The target is an IrrE N-terminal-like domain-containing protein from Candidatus Saccharibacteria: MSQANSSNQIKNQSPNSPFSNFLADLKSLYPNFRFQPGPRFLFRPPNTIFYEPSNPNDTNNSFQDFALQLLHELGHAVSGHRNFQLSIDRIKIETEAWHAAQTILENHPNLQTKYHLFFNQDFTEAHLDTYRRWLHQKTTCKKCGLTMFQDKNQTWYCPHCDLI

The starting design is an 89-residue minibinder: MKEIKLDKKDGSMAPLIYKDKNGKEQVVLGQLVTTKKELEEVVKVAKKAKFSAIEVIKLKNFRIVPDSSRKFTVDEALELLKEGKVKNE

The predicted pose of the binder on its target:
Amino acid sequence: MSQANSSNQIKNQSPNSPFSNFLADLKSLYPNFRFQPGPRFLFRPPNTIFYEPSNPNDTNNSFQDFALQLLHELGHAVSGHRNFQLSIDRIKIETEAWHAAQTILENHPNLQTKYHLFFNQDFTEAHLDTYRRWLHQKTTCKKCGLTMFQDKNQTWYCPHCDLI
Amino acid sequence: MKEIKLDKKDGSMAPLIYKDKNGKEQVVLGQLVTTKKELEEVVKVAKKAKFSAIEVIKLKNFRIVPDSSRKFTVDEALELLKEGKVKNE
């Protein structure tokens, strides 16, 4: 499990912003989970959800992207996902989290209306493709550019390079 | 007759392949598989995550055995598993 420990806890988010309001609504609906600011969106089992605080200088950071990424991490939480070791299990778990995020939103139509949020199949596939591209980078040997393999302990080996 | 051959001792790497939005094949993940059960688990996840294909490549001493790569669609791999055509060498 990947965990960012570089804390940027922004306690002075803009009041009455849709970011603050949506977060408050989720905390109210899911009081047993902890929502904390951090450098990345992340779920830490068993109950901690990290969110990336809104950045007013980032022109590509929309509220919809924030909200759907937060719902994704909540999807891990409501699905009861735990630590996993293999990257193949990561793809399975990420798929499940997106389906759970969609279900959460469908079960709360007041959130959809209030925040103009929606999922569709193309959105889910685009986010899985982002994850697949990131895993492609991890699969690619930095020395030779060819495909590595991962053993049962998540260790990556390049079968093309001389090992040292 | 098509079959999947796995190496019990050194294992096989099993890259997963998908087509991106431009139709280009991308390799995402090279899992080590040793047993039929391990391969079955990988192929089932690949089906759920809509991968198009899996390669199976033999290893020896952590190195690729030349000319050992065999490529299967995910559906072909599932069918070979069901038919008992996955063999350990």
């Amino acid at each position: 499990m990947s965990q960012a420990n570089s804390s940027n806890q922004i306690k002075n988010q803009s009041p009455n912003s849709p970011f603050s309001n949506f977060l408050a609504d989720l905390k109210s609906l899911y009081p047993n989970f902890r929502f904390q600011p951090g450098p990345r969106f992340l779920f830490r089992p068993p109950n901690t959800i990290f969110y990336e605080p809104s950045n007013p200088n980032d022109t590509n950071n929309s509220f919809q992207d924030f909200a759907l990424q937060l719902l994704h991490e909540l999807g891990h939480a409501v699905s009861g996902h735990r630590n996993f070791q293999l990257s193949i299990d990561r793809i399975k778990i990420e798929t499940e989290a997106w389906h759970a995020a969609q279900t959460i939103l469908e079960n709360h139509p007041n959130l959809q209306t209030k925040y103009h949020l929606f999922f569709n199949q193309d959105f889910t596939e685009a986010h899985l493709d982002t994850y697949r591209r990131w895993l492609h980078q991890k699969t690619t040997c930095k020395k030779c550019g060819l495909t590595m393999f991962q053993d049962k302990n998540q260790t990556w080996y390049c079968p093309h390079c001389d090992l040292i | 007759m098509k079959e999947i051959k796995l190496d019990k001792k050194d294992g096989s790497m099993a890259p997963l392949i998908y087509k991106d939005k431009n139709g280009k094949e991308q390799v995402v993940l090279g899992q080590l598989v040793t047993t039929k059960k391990e391969l079955e688990e990988v192929v089932k996840v690949a089906k759920k995550a809509k991968f198009s294909a899996i390669e199976v490549i033999k290893l020896k001493n952590f190195r690729i055995v030349p000319d050992s790569s065999r490529k299967f669609t995910v559906d072909e791999a599932l069918e070979l598993l069901k038919e008992g055509k996955v063999k350990n060498e």

The target site has a helical part, including Ile88, Ile91, Lys92, Arg132 and His136, and a part made of strands and loops, including Phe149, Gln150, Tyr157 and Pro159. All structures and binding effects here are computed, and none is measured. Each round modifies the best binder so far, called the parent sequence.

Round 1 tests G30A+F51L. The binder's Gly30, in its third strand, hydrogen-bonds backbone to backbone with the target's Gln150, while loop residue Phe51 rests against the target's Ile91 and Arg132. The variant is a far poorer predicted binder, with no reliable placement on the target. An added methyl could crowd the strand pairing, or leucine could leave a gap, but the effects cannot be separated.

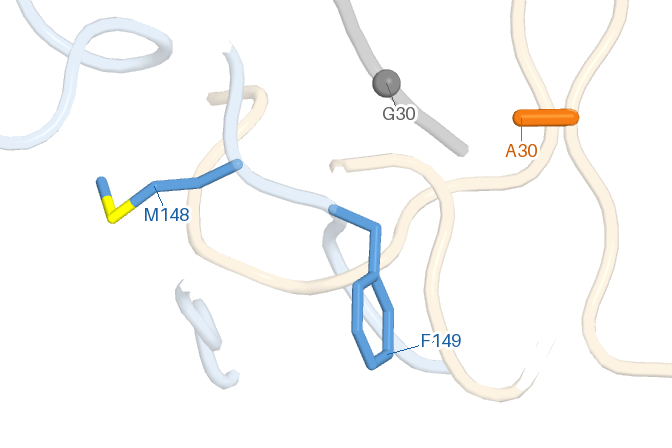
G30A overlaid on the parent's pose, with the old side chain gray, the new one orange and target residues Met148 and Phe149 blue. The close-ups each come from a single predicted structure, whose polar contacts are dashed; the text counts only contacts that most of the models share.

Round 2 brings L32I+R63Q. Leu32 extends the backbone pairing with Gln150 and contacts the target's Phe149 and Asp151. Arg63, in a binder loop, hydrogen-bonds to the target's backbone at Pro159 and Cys161 and forms a salt bridge with Asp162. This too is a much poorer predicted binder, without a trustworthy pose. The lost charge, isoleucine's branching near the backbone, or both may be responsible.

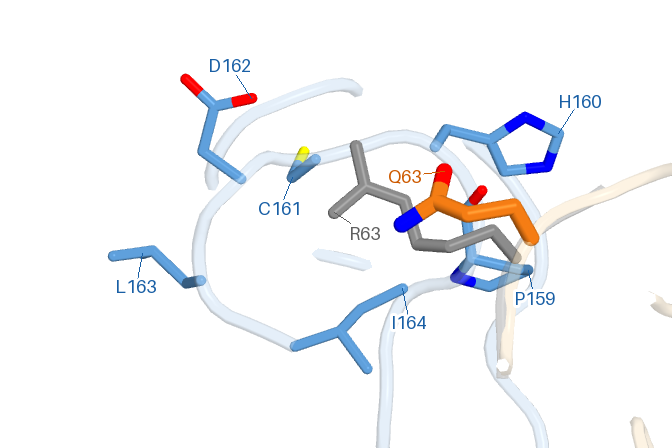
R63Q beside the target's Pro159, Cys161 and Asp162.

Round 3, L59M+R63A, changes that arginine again, along with loop residue Leu59, which leans on the target's Phe149. The result is a far poorer predicted binder whose position is uncertain. Removing the positive charge is a common thread with round 2, though neither round isolates it.

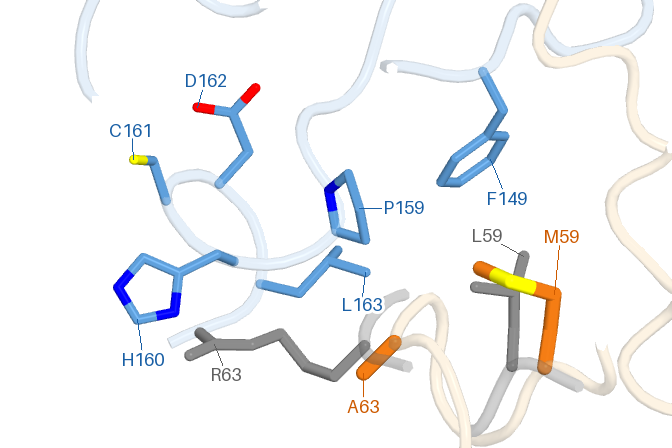
L59M+R63A with the target's Phe149, Pro159 and Asp162.

In round 4, Y18K replaces a second-strand tyrosine lying against the target's Arg132. The substitution makes a much poorer predicted binder, and no dependable complex emerges. An aromatic ring suits an arginine's flat, charged end, whereas lysine probably repels it.

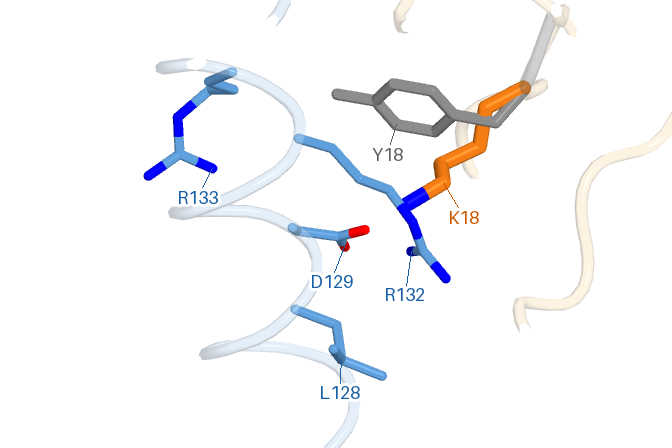
Y18K overlaid on the parent's pose, near the target's Asp129, Arg132 and Arg133.

Round 5 tries P15I in the same strand, where Pro15 has no consistent contact with the target. The variant is a better predicted binder and becomes the parent sequence. Ile15 now meets the target's Thr147. The binder's Met13 reaches Met148, and the backbones of Val28 and Gly30 gain hydrogen bonds to His136 and Thr139, respectively. Phe51 loses Arg132, and Arg63 loses its salt bridge and its hydrogen bond to Pro159. Isoleucine suits a strand better than proline does, so it may settle the sheet as well as add packing.

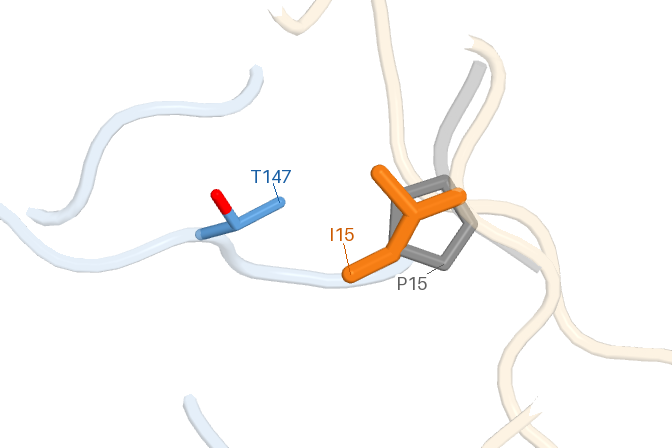
P15I next to the target's Thr147.

Round 6 makes G30Q, at the glycine whose backbone now bonds to both Thr139 and Gln150 of the target. It is a far poorer predicted binder, with no credible pose. The chains approach closely here, probably leaving no room for a side chain.

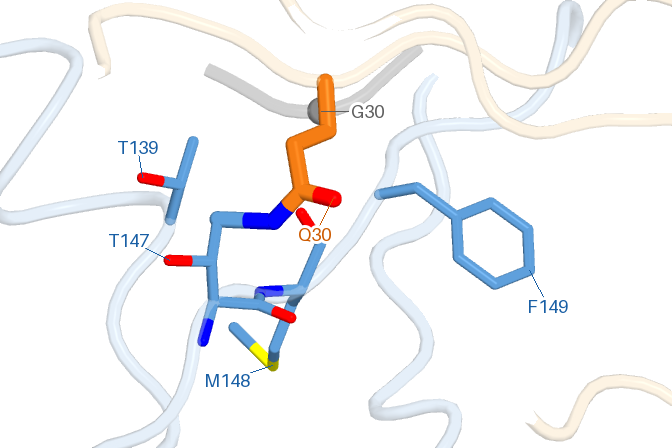
G30Q among the target's Thr139, Thr147, Met148 and Phe149.

Round 7 introduces F62V in a binder loop, where Phe62 lies against the target's Phe149 and Tyr157. A much poorer predicted binder results, and its placement is unresolved. Valine is hydrophobic, but likely too short to cover these two rings.

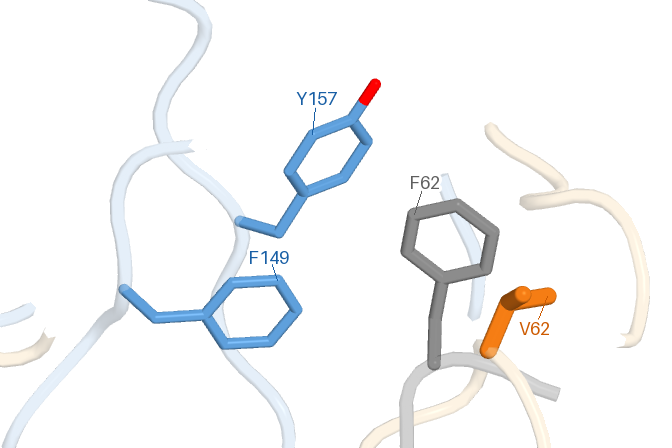
F62V overlaid on the parent's pose, by the target's Phe149 and Tyr157.

Round 8 returns to the glycine bonded to Thr139 and Gln150, with G30H. This is also a far poorer predicted binder that finds no convincing pose. Alanine, glutamine and histidine differ chemically but all add bulk, which points to lack of space, although alanine is tested only in a pair.

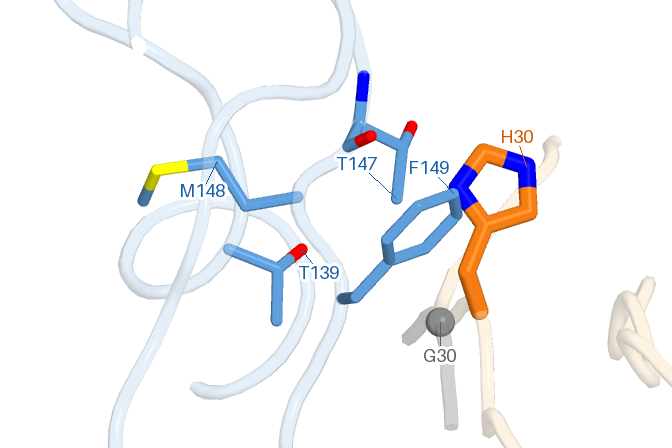
G30H near the target's Thr139, Met148 and Phe149.

Round 9 shortens the next residue with Q31S. In the parent sequence, Gln31 hydrogen-bonds to the backbone of the target's Gln150. Serine gives a much poorer predicted binder, with no reliable complex to inspect. Its hydroxyl may fall short of the backbone that glutamine reaches.

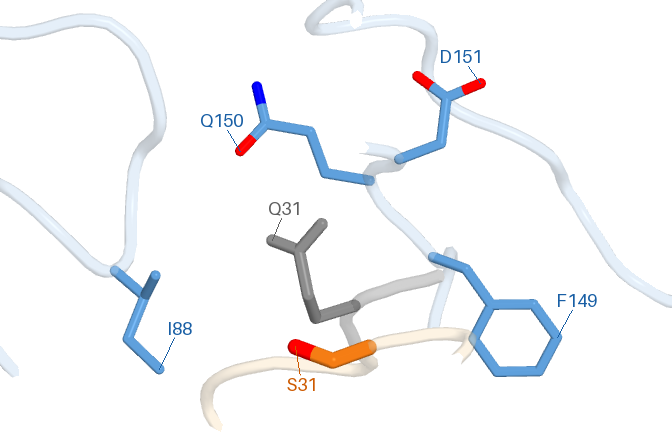
Q31S with the target's Ile88, Phe149 and Gln150.

Round 10 moves to the binder's first helix, where V42F enlarges a valine touching the target's Ile88. The variant is a far poorer predicted binder and cannot be placed with confidence. The ring may overfill the space by Ile88 or disturb the binder's own packing.

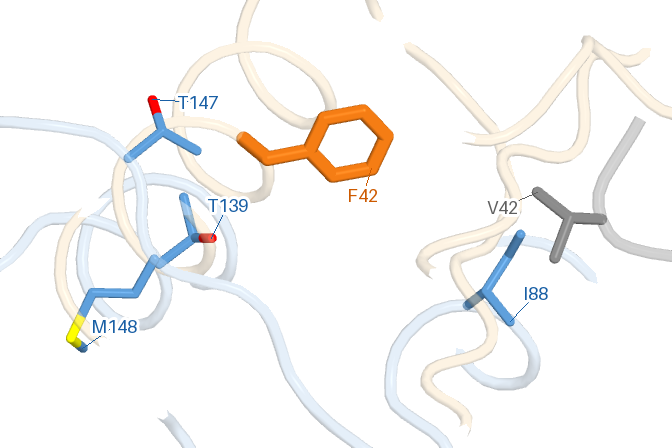
V42F overlaid on the parent's pose, near the target's Ile88 and Thr139.

In round 11, F62Y adds a hydroxyl to the ring that contacts the target's Phe149 and Tyr157. This is a better predicted binder, and it takes over as the parent sequence. Tyr62 keeps both partners and Arg63 regains its salt bridge to Asp162, while Met13 loses Thr147 and Met148. Together with the valine result, this suggests a need for an aromatic ring. No new contact of the hydroxyl explains the gain.

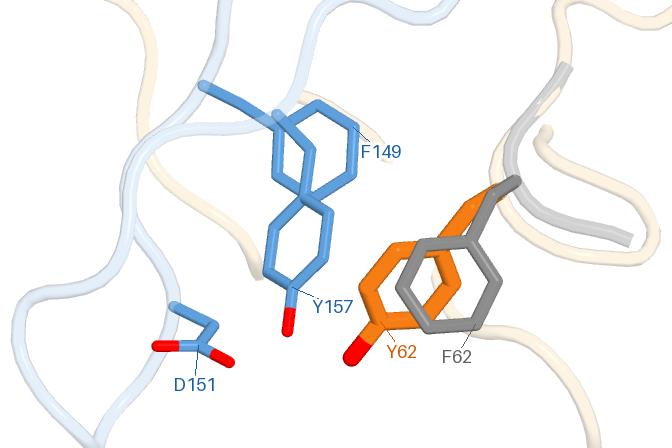
F62Y beside the target's Phe149, Asp151 and Tyr157.

Round 12 tests E38D, at a first-helix glutamate that lies along the target's Lys152 and forms a salt bridge with it. The variant is a comparable predicted binder, so the parent sequence stays. Asp38 keeps the bridge without the packing, suggesting that side-chain length matters little here.

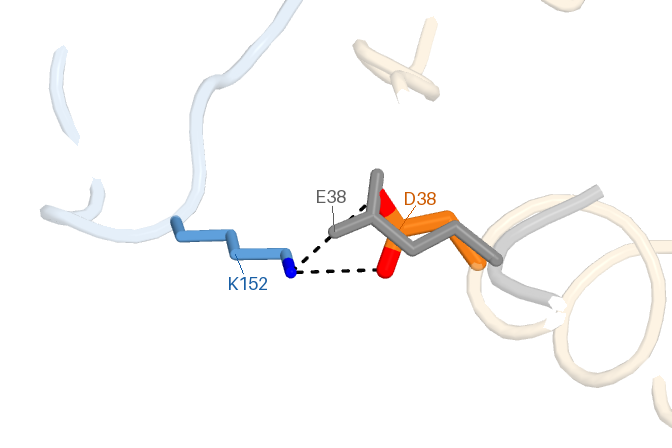
E38D facing the target's Lys152.

Round 13 places L29E in the third strand, where Leu29 contacts the target's Ser87, Ile88 and Trp156. It is a poorer predicted binder. Glu29 hydrogen-bonds to Ser87 and touches Ile88, Leu135 and Trp156. Met13 and Arg63 recover some contacts, while Val42 loses Ile88. Burying a charge among mostly nonpolar residues probably costs more than the hydrogen bond returns.

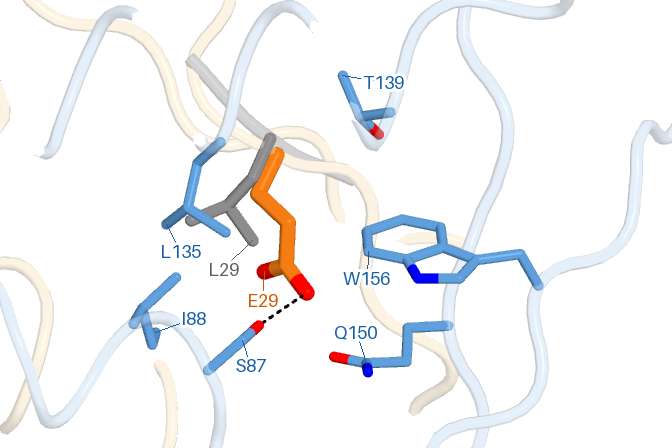
L29E among the target's Ser87, Ile88, Leu135 and Trp156.

Round 14 tries I64Y. Loop residue Ile64 sits against the target's Pro159 and His160 and shares a backbone hydrogen bond with Pro159. The variant is neither a better nor a poorer predicted binder and is set aside. Tyr64 keeps its hold on Pro159, trades His160 for Leu146 and bonds to the backbone of Thr147. Meanwhile Arg63 exchanges its salt bridge for hydrogen bonds to the target's backbone. The gains and losses seem to cancel.

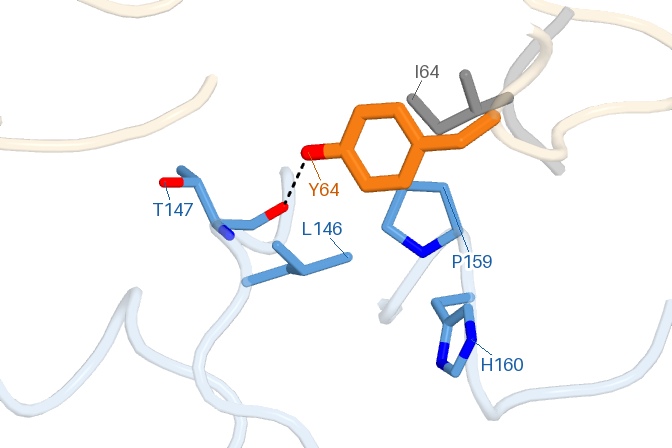
I64Y with the target's Leu146, Thr147, Pro159 and His160.

Round 15 makes V27H in the third strand. Val27 touches the target's Thr147, and its backbone bonds to His136. Histidine yields a similar predicted binder, leaving the parent sequence in place. The backbone bond survives and a hydrogen bond to Thr147 replaces the packing, apparently an even exchange.

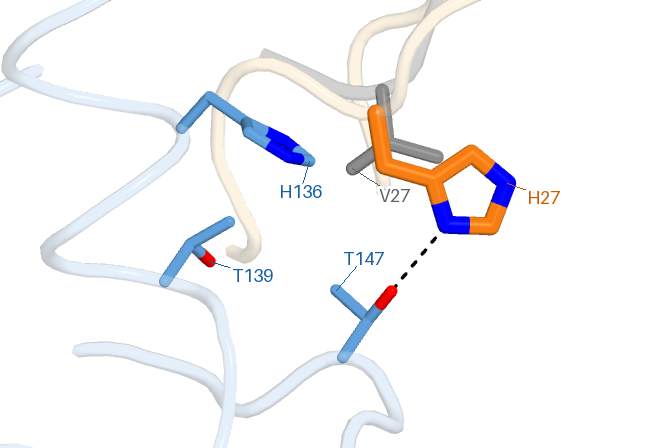
V27H near the target's His136, Thr139 and Thr147.

Round 16 combines V45A+I54V. Val45, in the first helix, contacts the target's Ile88 and Lys92, while Ile54, in the fourth strand, has no lasting target contact. The pair makes a better predicted binder and is carried forward. Ala45 keeps both partners and Val54 stays off the interface. Ala49 gains Ile91 and Met13 regains Thr147 and Met148, though Leu29 and Val42 lose Ile88. Smaller side chains may let the helix settle more comfortably, but neither substitution can be credited alone.

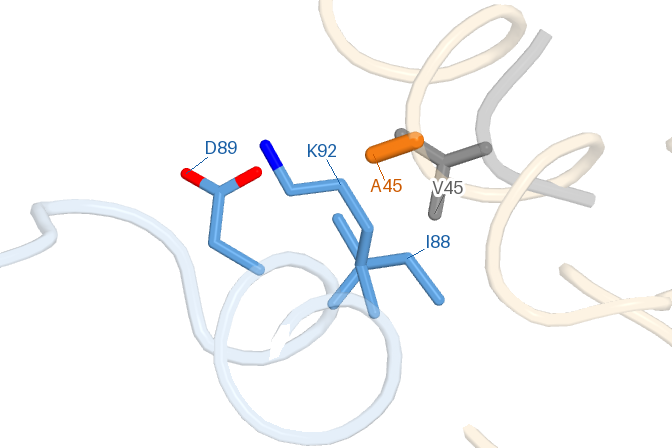
V45A by the target's Ile88, Asp89 and Lys92.

Round 17 tests R63K, at the arginine that lies against the target's Asp162 and forms a salt bridge with it. The variant is about as good a predicted binder, and the parent sequence is retained. Lys63 preserves the bridge, touches Pro159 and bonds to the backbone of Cys161. Either positive side chain appears to serve.

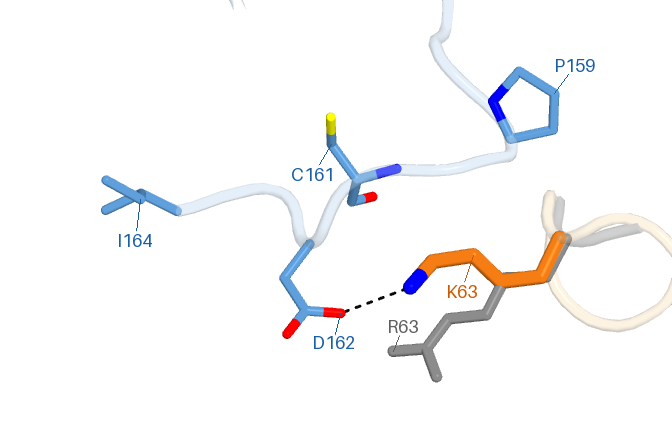
R63K beside the target's Pro159, Cys161 and Asp162.

The best design carries P15I+V45A+I54V+F62Y and is a far better predicted binder than the start, with a confidently modelled interface: MKEIKLDKKDGSMAILIYKDKNGKEQVVLGQLVTTKKELEEVVKAAKKAKFSAVEVIKLKNYRIVPDSSRKFTVDEALELLKEGKVKNE

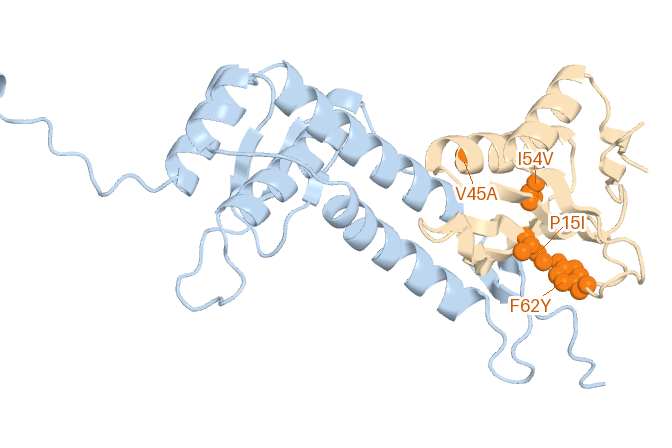
The final complex, with the target pale blue, the binder pale orange and side chains that differ from the start as orange spheres.

For this target, the predictions favor a binder strand held close by backbone hydrogen bonds, with positions 27 and 28 bonded to His136 and positions 30 and 32 to Gln150. That strand does best with glycine at 30, the long polar Gln31 and a nonpolar residue at 29. In the neighboring strand, isoleucine is preferred to proline at 15, by the target's Thr147, and tyrosine to lysine at 18, by Arg132. The target's Phe149 and Tyr157 favor an aromatic ring at binder position 62, with tyrosine the best of those tried.

The modelled salt bridges accept either acid at 38, opposite Lys152, and arginine or lysine at 63, opposite Asp162. Positions 27 and 64 also tolerate change. Small side chains appear to suit the helix facing Ile88, although Ala45 is tested only together with Val54. The predictions argue against bulk at 30 or 42, shortening at 31 or 62, a negative charge at 29 and a positive one at 18. Removing the charge at 63 also looks risky, but that evidence comes only from paired substitutions.